Questions at the Interface of a Nanobody and a Bacterial Acyl Carrier Protein

The target, a bacterial acyl carrier protein: MTQPHTSPPSSRPGAPPATTADAADPSGEPRPGEVVATVAQLVGEVIGEEYVADLDIGPDTSFSDDLEMESIEFVALAEALQLRFGERVDFVAWLAELELDDLIDMTVGRVAAFIEDCLSR
The starting binder, a nanobody: QVQLQESGGGLVQAGGSLRLSCAASGSLGNVNLRGWYRQAPGKQRELVAAILGTGKTMYANSVKGRFTISRDNAANTVYLQMNSLKPEDTAVYYCNVLLRDSYGDILRYWGQGTQVTVSS

Backbone model:
């Protein structure tokens, strides 16, 4: 477990079928909802897949209230997101600027919106 | 081409202290985050302390007030001072670094892990 690690491009919850006659991605941009699904997948990796298996994680899901994540787990999520989305999205810088009240009220949808805004630039 | 080497683990009685070190070889570039994870037998690896590139620190609730993360940028080393150790702190401790290399790629590196065992 001592090697550099990037998230594999493995199966994503809710992802479209991988095999089609036209497998090329015409835009290169994530589809609506793919970012939310990716954030939800990474939450499962941070807090445990068995914990999230019984949850319906969507854009209104609160990290603090619904997932009961403490601030350090949100840091772990930010690290995972930074690895997944690369240089276009600087989650760690974003996290460093957030206030406590912002973290308490943070939702999956707000994180996804931040990502989508960065990727559209 | 970064390698991380932890040291400072061992066996200690409850209430004792240990200081973990994680020295990096190679060029670190722009460090986004340095952290200490731990993994107890049969459990998932969890982040317990982090220091961001800005110097901001964050801790798991289970270790606040007992553990202190710090860094020495000139030595490319991050530390975890662990005080008032409890048997539930028994785990393999891993340091990690999240950085942006000179090509702009975001990379994460892990140390090999160092065992901490706290006897009751």
């Amino acid at each position: 477990m001592t090697q550099p690690h990037t998230s594999p491009p493995s199966s994503r919850p809710g992802a479209p079928p991988a095999t089609t006659a036209d497998a090329a991605d015409p835009s290169g941009e994530p589809r609506p909802g793919e970012v939310v699904a990716t954030v939800a997948q990474l939450v499962g990796e941070v807090i445990g897949e068995e914990y999230v298996a019984d949850l319906d994680i969507g854009p209104d899901t609160s990290f603090s209230d619904d997932l009961e994540m403490e601030s350090i787990e949100f840091v772990a999520l930010a690290e995972a997101l930074q690895l997944r989305f690369g240089e276009r999205v600087d989650f760690v810088a974003w996290l460093a600027e957030l206030e406590l009240d912002d973290l308490i009220d943070m939702t999956v949808g707000r994180v996804a919106a931040f990502i989508e805004d960065c990727l559209s630039r | 081409q970064v390698q991380l080497q932890e040291s400072g683990g061992g066996l200690v009685q409850a209430g004792g202290s240990l200081r973990l070190s994680c020295a990096a070889s190679g060029s670190l570039g722009n460090v986004n985050l340095r952290g200490w994870y731990r993994q107890a037998p049969g459990k998932q690896r969890e982040l317990v302390a982090a220091i961001l590139g800005t110097g901001k620190t964050m801790y798991a609730n289970s270790v606040k007030g007992r553990f202190t993360i710090s860094r020495d940028n000139a030595a490319n080393t991050v530390y975890l001072q662990m005080n008032s150790l409890k048997p539930e702190d028994t785990a393999v401790y891993y340091c990690n670094v999240l950085l942006r290399d000179s090509y702009g790629d975001i990379l994460r590196y892990w140390g090999q892990g160092t065992q901490v065992t706290v006897s009751s």

Where does the binder sit? It lies mainly against helices of the target, a protein family that carries growing acyl chains in fatty acid synthesis. The surface mixes oily residues (Ile72, Val75, Ala76, Leu83, Val92, Ala96) with acidic ones (Glu70, Glu79, Glu87). In the starting model, the binder's Asn32 in the first binding loop (CDR1) rests on Val92. Met58 and Leu52 in the second loop (CDR2) cover Ser71, Val75 and Ala96. In the third loop (CDR3), Leu98 lies against Glu79, Gln82 and Leu83, while Arg108 forms a salt bridge with Glu79. From the framework, Leu47 covers Ile72, Val75 and Ala76, and Asn61 hydrogen-bonds to Glu70. Residues are numbered straight along each chain, not by an antibody scheme.

How are the outcomes known? They are computed, not measured: structures and verdicts alike come from a structure prediction model, with no assay behind them. Each step is compared with the incumbent, the best design so far, which at first is the starting binder.

Is the binder predicted to bind the target better with leucine 107 to valine? Leu107, in CDR3, makes only slight contact with the target's Leu83. Yes, better, in the model's view, and the change is carried forward into a new incumbent. Val107 still only grazes Leu83, the binder shifts on the target, and Met58 loses its contact with Ser71. These contacts do not explain the gain.

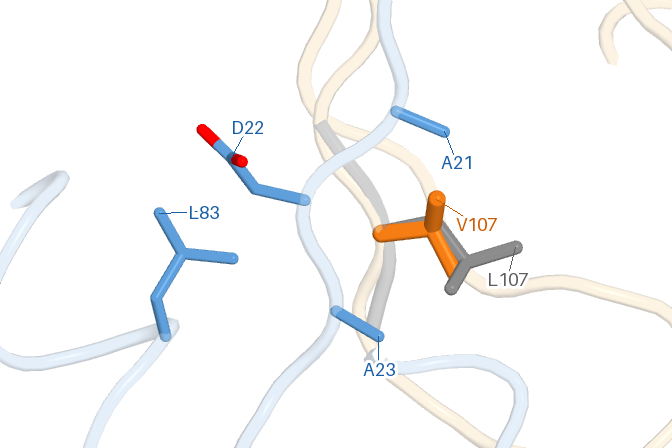
Leucine 107 to valine in close-up, with the old binder laid onto the new pose: the old side chain is gray, the new one orange, and the target's Ala21, Asp22, Ala23 and Leu83 are blue. In every panel, a dashed line is a polar contact in that particular model; the description keeps to bonds found in a majority of the models.

How do tyrosine 59 to histidine and valine 107 to phenylalanine, made together, look for predicted binding? Tyr59, in CDR2, lightly touches Glu70, Ser71 and Ile72; Val107 grazes Leu83. Unremarkable: predicted binding is about unchanged, and the incumbent stays. His59 keeps light contact with Glu70 and Ile72, while Phe107 now lies against Pro16 and Ala23. Nearby, the binder's Asp101 and Asp105 form salt bridges with the target's Arg12, and Tyr103 rests on it. Why these additions bring no predicted gain is not clear from the contacts.

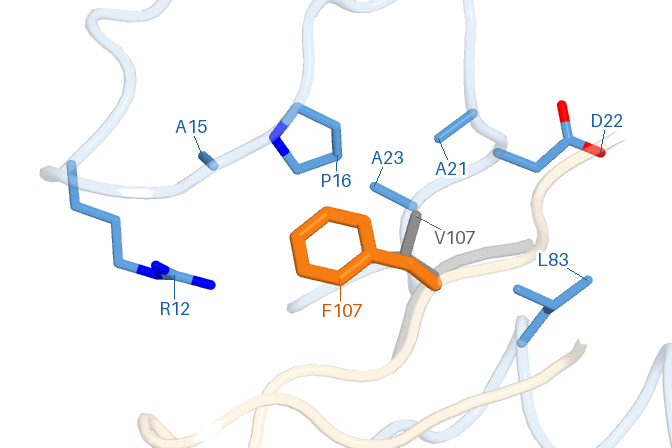
Valine 107 to phenylalanine in close-up, with the target's Arg12, Ala15, Pro16, Ala21, Asp22, Ala23 and Leu83.

Would leucine 33 to tyrosine be a step backward for this binder, as modelled? Leu33, in CDR1, sits against Glu79 and Val92. Yes, predicted binding worsens by a wide margin, and the incumbent stays. The model offers no pose it trusts, so Tyr33's contacts cannot be read. Tyrosine is larger and carries a polar hydroxyl, which may not suit a spot that leucine fills.

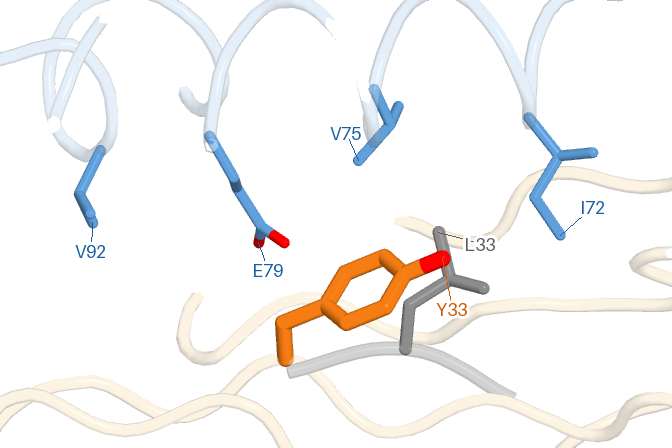
Leucine 33 to tyrosine in close-up, with the target's Ile72, Val75, Glu79 and Val92.

If the variant with methionine 58 to isoleucine and glycine 104 to serine were made, would it be expected to lose grip on the target? Met58, in CDR2, covers Val75, and Gly104, in CDR3, lies lightly near Glu87. Yes, its predicted grip loosens greatly, and the incumbent stays. No reliable pose shows where the new side chains go. Isoleucine is oily too, but stiffer than methionine, which may matter here; the serine may equally share the blame.

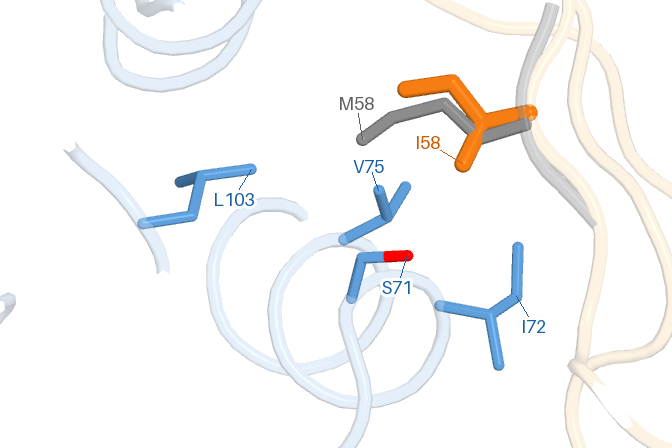
Methionine 58 to isoleucine in close-up, laid onto the earlier design's pose, with the target's Ser71, Ile72, Val75 and Leu103.

Would you expect aspartate 105 to glutamate plus arginine 108 to lysine to destabilise the binder–target complex? Both are in CDR3. Asp105 has no lasting contact with the target, while Arg108 pairs with Glu79 and lies against Leu83. Yes, the complex is predicted to be strongly destabilised, and the incumbent stays. The new contacts are unresolved. Both changes keep their charge, so if Lys108 is at fault, a positive charge alone may not be enough there.

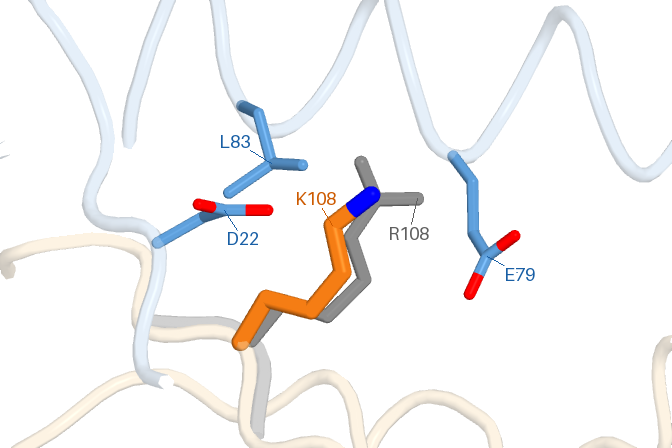
Arginine 108 to lysine in close-up, laid onto the earlier design's pose, with the target's Asp22, Glu79 and Leu83.

Does the binder, as predicted, bind the target better with leucine 98 to valine and arginine 108 to serine? Leu98 covers Glu79, Gln82 and Leu83, next to the salt bridge from Arg108 to Glu79. No, far worse by prediction, and the incumbent stays. The model settles on no dependable placement. Valine is shorter than leucine and serine has no charge to offer Glu79, so either loss could contribute.

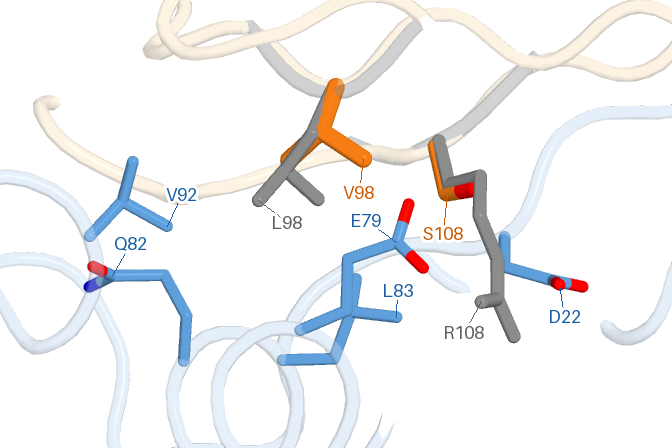
Leucine 98 to valine and arginine 108 to serine in close-up, laid onto the earlier design's pose, with the target's Asp22, Glu79, Gln82, Leu83 and Val92.

How does lysine 56 to valine look for predicted binding? Lys56, in CDR2, lies along Ala96, and its side chain hydrogen-bonds to the backbone of Leu98. Poor: predicted binding deteriorates sharply, and the incumbent stays. Val56's own contacts remain unknown for want of a trustworthy pose. This is a single change, so the fall belongs to it. Valine cannot make a side-chain hydrogen bond, which is a likely part of the cost.

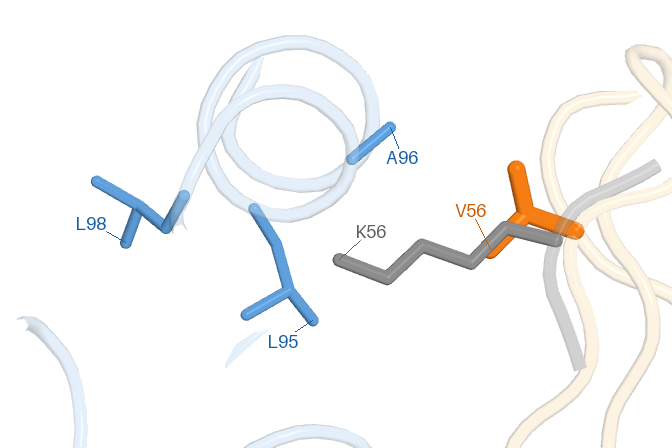
Lysine 56 to valine in close-up, laid onto the earlier design's pose, with the target's Leu95, Ala96 and Leu98.

Would leucine 33 to asparagine, together with aspartate 105 to proline, be a step backward in the model's eyes? Leu33 rests on Glu79 and Val92; Asp105 holds no steady contact with the target. Yes, predicted binding worsens greatly, and the incumbent stays. Again there is no pose to read with any trust. Asparagine is polar where leucine is oily, a plausible mismatch beside Val92, though the proline may also play a part.

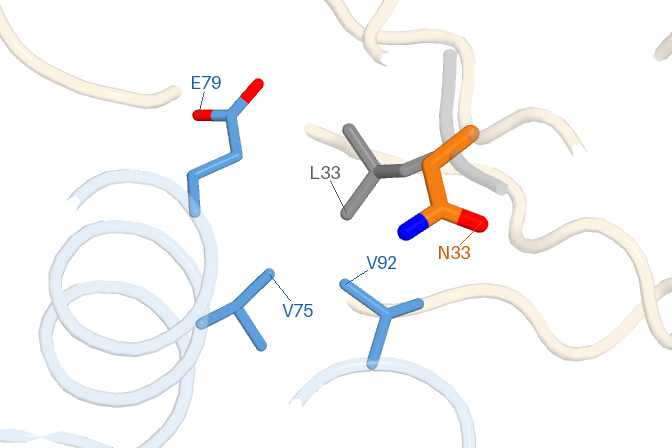
Leucine 33 to asparagine in close-up, laid onto the earlier design's pose, with the target's Val75, Glu79 and Val92.

If the variant with lysine 56 to arginine and tyrosine 109 to phenylalanine were made, would its predicted grip weaken? Lys56 lies along Ala96 and bonds to the backbone of Leu98, while Tyr109, in CDR3, has no steady contact with the target. Yes, its grip is predicted to loosen greatly, and the incumbent stays. Arg56 hydrogen-bonds to the backbone of Leu95 and Leu98 but no longer covers Ala96, and Phe109 still finds no steady contact. The binder shifts, and Arg100 loses its salt bridge with Glu87, as Ile106 loses its contact there. Arginine's greater size may disturb the fit, but the two changes cannot be separated.

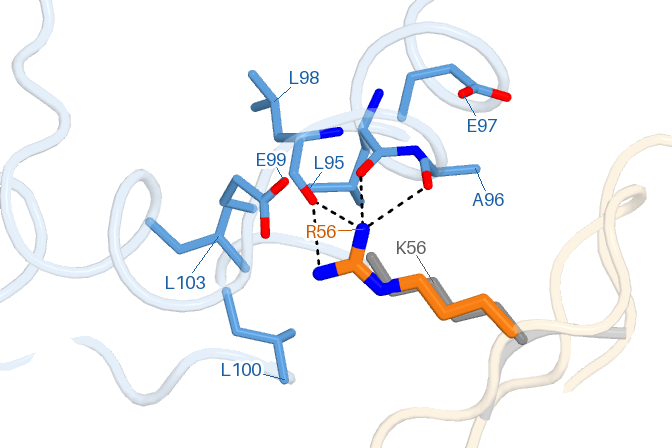
Lysine 56 to arginine in close-up, with the target's Leu95, Ala96, Glu97, Leu98, Glu99, Leu100 and Leu103.

Would you expect aspartate 105 to asparagine plus arginine 108 to proline to destabilise the modelled complex? Asp105 makes no steady contact with the target; Arg108 holds Glu79 by a salt bridge and touches Leu83. Yes, a strong destabilisation is predicted, and the incumbent stays. The new arrangement cannot be placed reliably. Proline has no charge with which to answer Glu79, which may account for much of the loss.

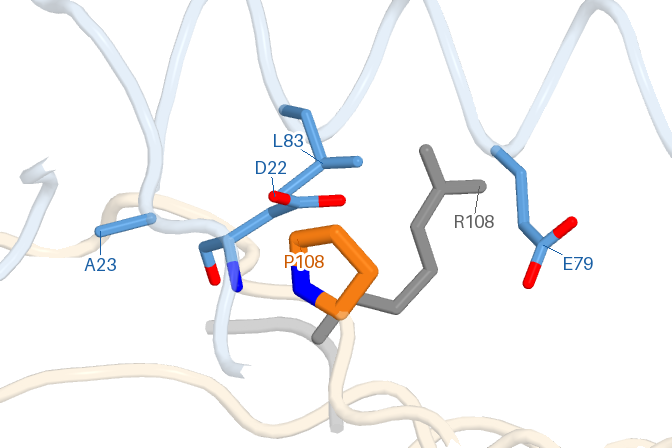
Arginine 108 to proline in close-up, laid onto the earlier design's pose, with the target's Asp22, Ala23, Glu79 and Leu83.

Is better binding predicted with tyrosine 59 to phenylalanine and leucine 98 to phenylalanine? Tyr59 lightly touches Glu70, Ser71 and Ile72, and Leu98 covers Glu79, Gln82 and Leu83. No, worse by prediction, and the incumbent stays. Phe98 keeps all three of those contacts, but Phe59 keeps only a light one with Ile72. The binder shifts: Lys56 leaves Ala96, Ala60 leaves Ile72, and Asn61 loses its hydrogen bond to Glu70. Asp105 also comes near Glu87, and repulsion between the two negative charges may add to the cost.

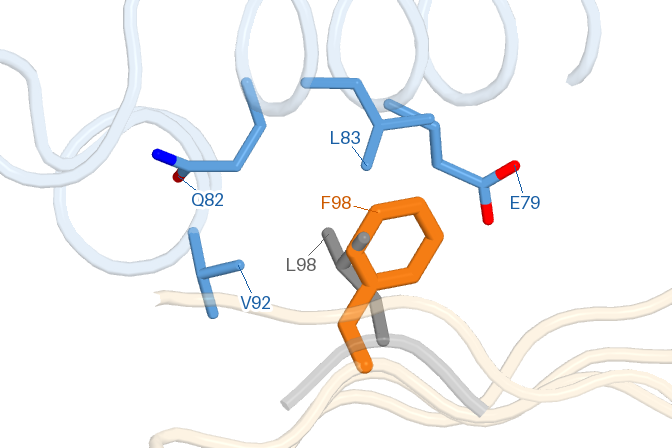
Leucine 98 to phenylalanine in close-up, with the target's Glu79, Gln82, Leu83 and Val92.

How do tyrosine 59 to arginine and arginine 108 to glycine look together for predicted binding? Tyr59 has its light contacts around Ile72, and Arg108 has its salt bridge with Glu79. Poor: predicted binding drops steeply, and the incumbent stays. No credible pose emerges. Glycine has no side chain to pair with Glu79, a likely loss, though Arg59 may do harm of its own.

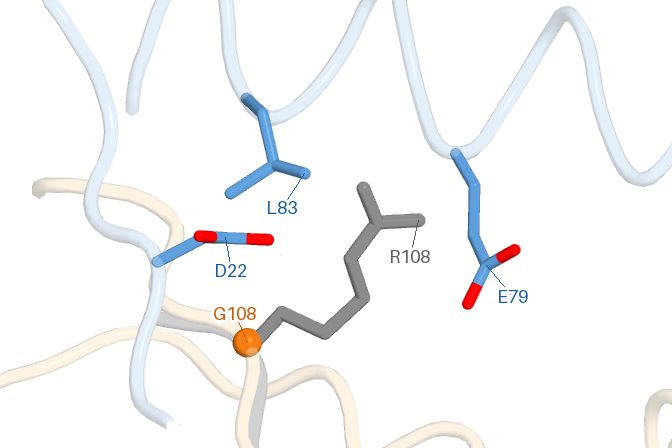
Arginine 108 to glycine in close-up, laid onto the earlier design's pose, with the target's Asp22, Glu79 and Leu83.

Would methionine 58 to valine, on its own, be a predicted step backward? Met58 covers Val75 from CDR2. Yes, predicted binding worsens greatly, and the incumbent stays. Yet Val58 touches more than before: Ser71, Ile72 and Val75. The losses lie elsewhere as the binder shifts: Lys56 leaves Ala96, Ala60 leaves Ile72, and Arg100 gives up its salt bridge with Glu87. Valine is smaller than methionine, and that may be what lets the binder resettle at the expense of its neighbours.

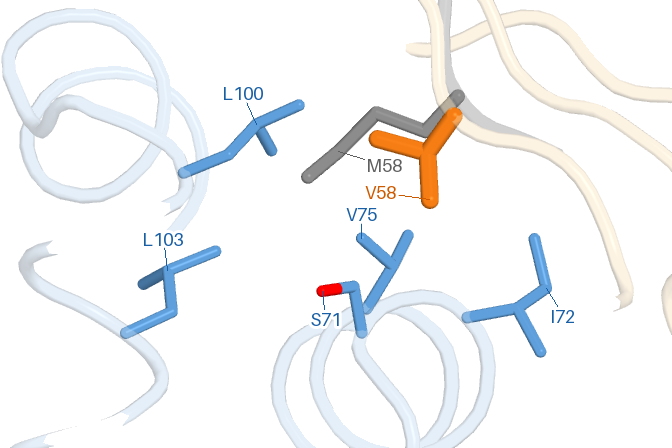
Methionine 58 to valine in close-up, with the target's Ser71, Ile72, Val75, Leu100 and Leu103.

If methionine 58 to leucine and valine 107 to asparagine were made together, would the variant be predicted to lose grip on the target? Met58 covers Val75, and Val107 only grazes Leu83. Yes, its predicted grip loosens greatly, and the incumbent stays. The model cannot place the new side chains dependably. Leucine is oily like methionine but shorter, while asparagine brings polarity near Leu83; either could matter, and this step cannot tell them apart.

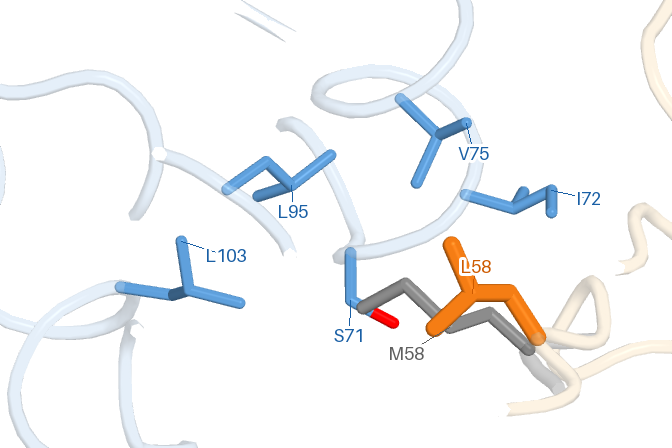
Methionine 58 to leucine in close-up, laid onto the earlier design's pose, with the target's Ser71, Ile72, Val75, Leu95 and Leu103.

Would you expect leucine 33 to glycine to destabilise the complex, as modelled? Leu33 fills a place against Glu79 and Val92. Yes, strong destabilisation is predicted, and the incumbent stays. No pose is firm enough to show what replaces those contacts. Glycine has no side chain, so the oily contact with Val92 is probably lost.

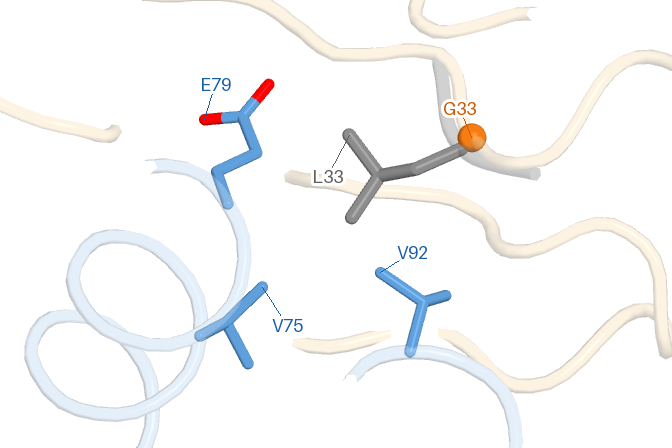
Leucine 33 to glycine in close-up, laid onto the earlier design's pose, with the target's Val75, Glu79 and Val92.

Does the binder bind the target better, by prediction, with asparagine 32 to leucine and methionine 58 to phenylalanine? Asn32, in CDR1, lies on Val92, and Met58 on Val75. Yes, better, the model predicts, and both changes are carried forward in a new incumbent. Leu32 touches Gln82 as well as Val92, and Phe58 reaches Leu95 as well as Val75. Lys56 gains a hydrogen bond to the backbone of Ala96, while Ala60 loses Ile72. Both new side chains are oily and suit an oily patch, but the step does not show how much each contributes.

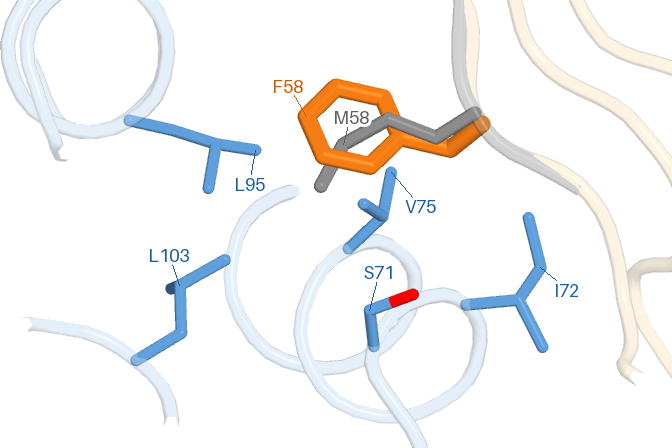
Methionine 58 to phenylalanine in close-up, with the target's Ser71, Ile72, Val75, Leu95 and Leu103.

How do phenylalanine 58 to isoleucine and tyrosine 59 to tryptophan look for predicted binding? Phe58 now covers Val75 and Leu95, and Tyr59 still lightly touches Glu70, Ser71 and Ile72. Poor: predicted binding falls far below the incumbent, which stays. The pose is too uncertain to read new contacts. Isoleucine is smaller and lacks the aromatic ring, so it may cover less of the oily patch, though the bulky Trp59 could also be to blame.

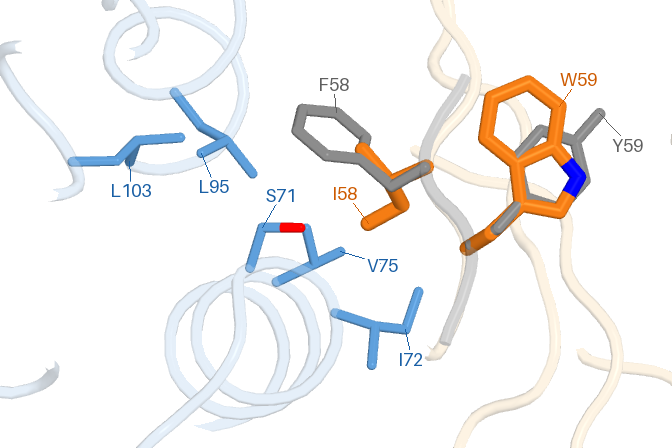
Phenylalanine 58 to isoleucine and tyrosine 59 to tryptophan in close-up, laid onto the earlier design's pose, with the target's Ser71, Ile72, Val75, Leu95 and Leu103.

Which design stands best at the end? It is the starting binder with leucine 107 to valine, asparagine 32 to leucine and methionine 58 to phenylalanine, and it is predicted to bind far better than the start. In its model, Arg100 pairs with the target's Asp90 and Asp105 with its Arg12.
The final binder: QVQLQESGGGLVQAGGSLRLSCAASGSLGNVLLRGWYRQAPGKQRELVAAILGTGKTFYANSVKGRFTISRDNAANTVYLQMNSLKPEDTAVYYCNVLLRDSYGDIVRYWGQGTQVTVSS

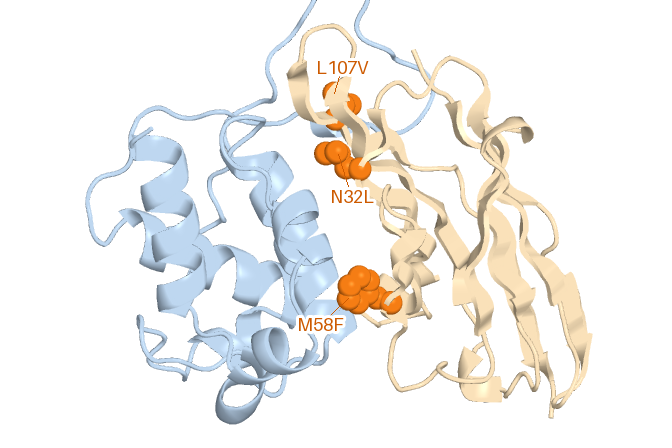
The whole final complex, with the target in pale blue, the binder in pale orange, and the side chains that differ from the start as orange spheres.

What, then, does this target want from a binder? The predictions favor oily side chains over its oily helical patch. At position 33, leucine is best kept: tyrosine and glycine each fail alone, and asparagine fails in company. At position 58, phenylalanine does well alongside Leu32, while valine fails alone and isoleucine and leucine fail in pairs. Leu98 also looks worth keeping, though both of its replacements were tried with other changes.

The acidic residues call for well-placed positive charge. Arg108 faces Glu79, and lysine, serine, proline and glycine there all accompany steep predicted losses, though never as lone changes. Lys56 serves by both contact and hydrogen bonding: valine fails alone, and arginine fails with a partner. Position 107 touches the target little; valine is favored over leucine there, for reasons the contacts leave open.

What is best avoided? The predictions warn against trimming or swapping the side chains at 33, 56 and 58 merely because the replacement looks similar, and against bringing negative charge close to Glu87. They also warn against judging a change by its own contacts alone: Val58 gains some, yet the rest of the interface pays for it.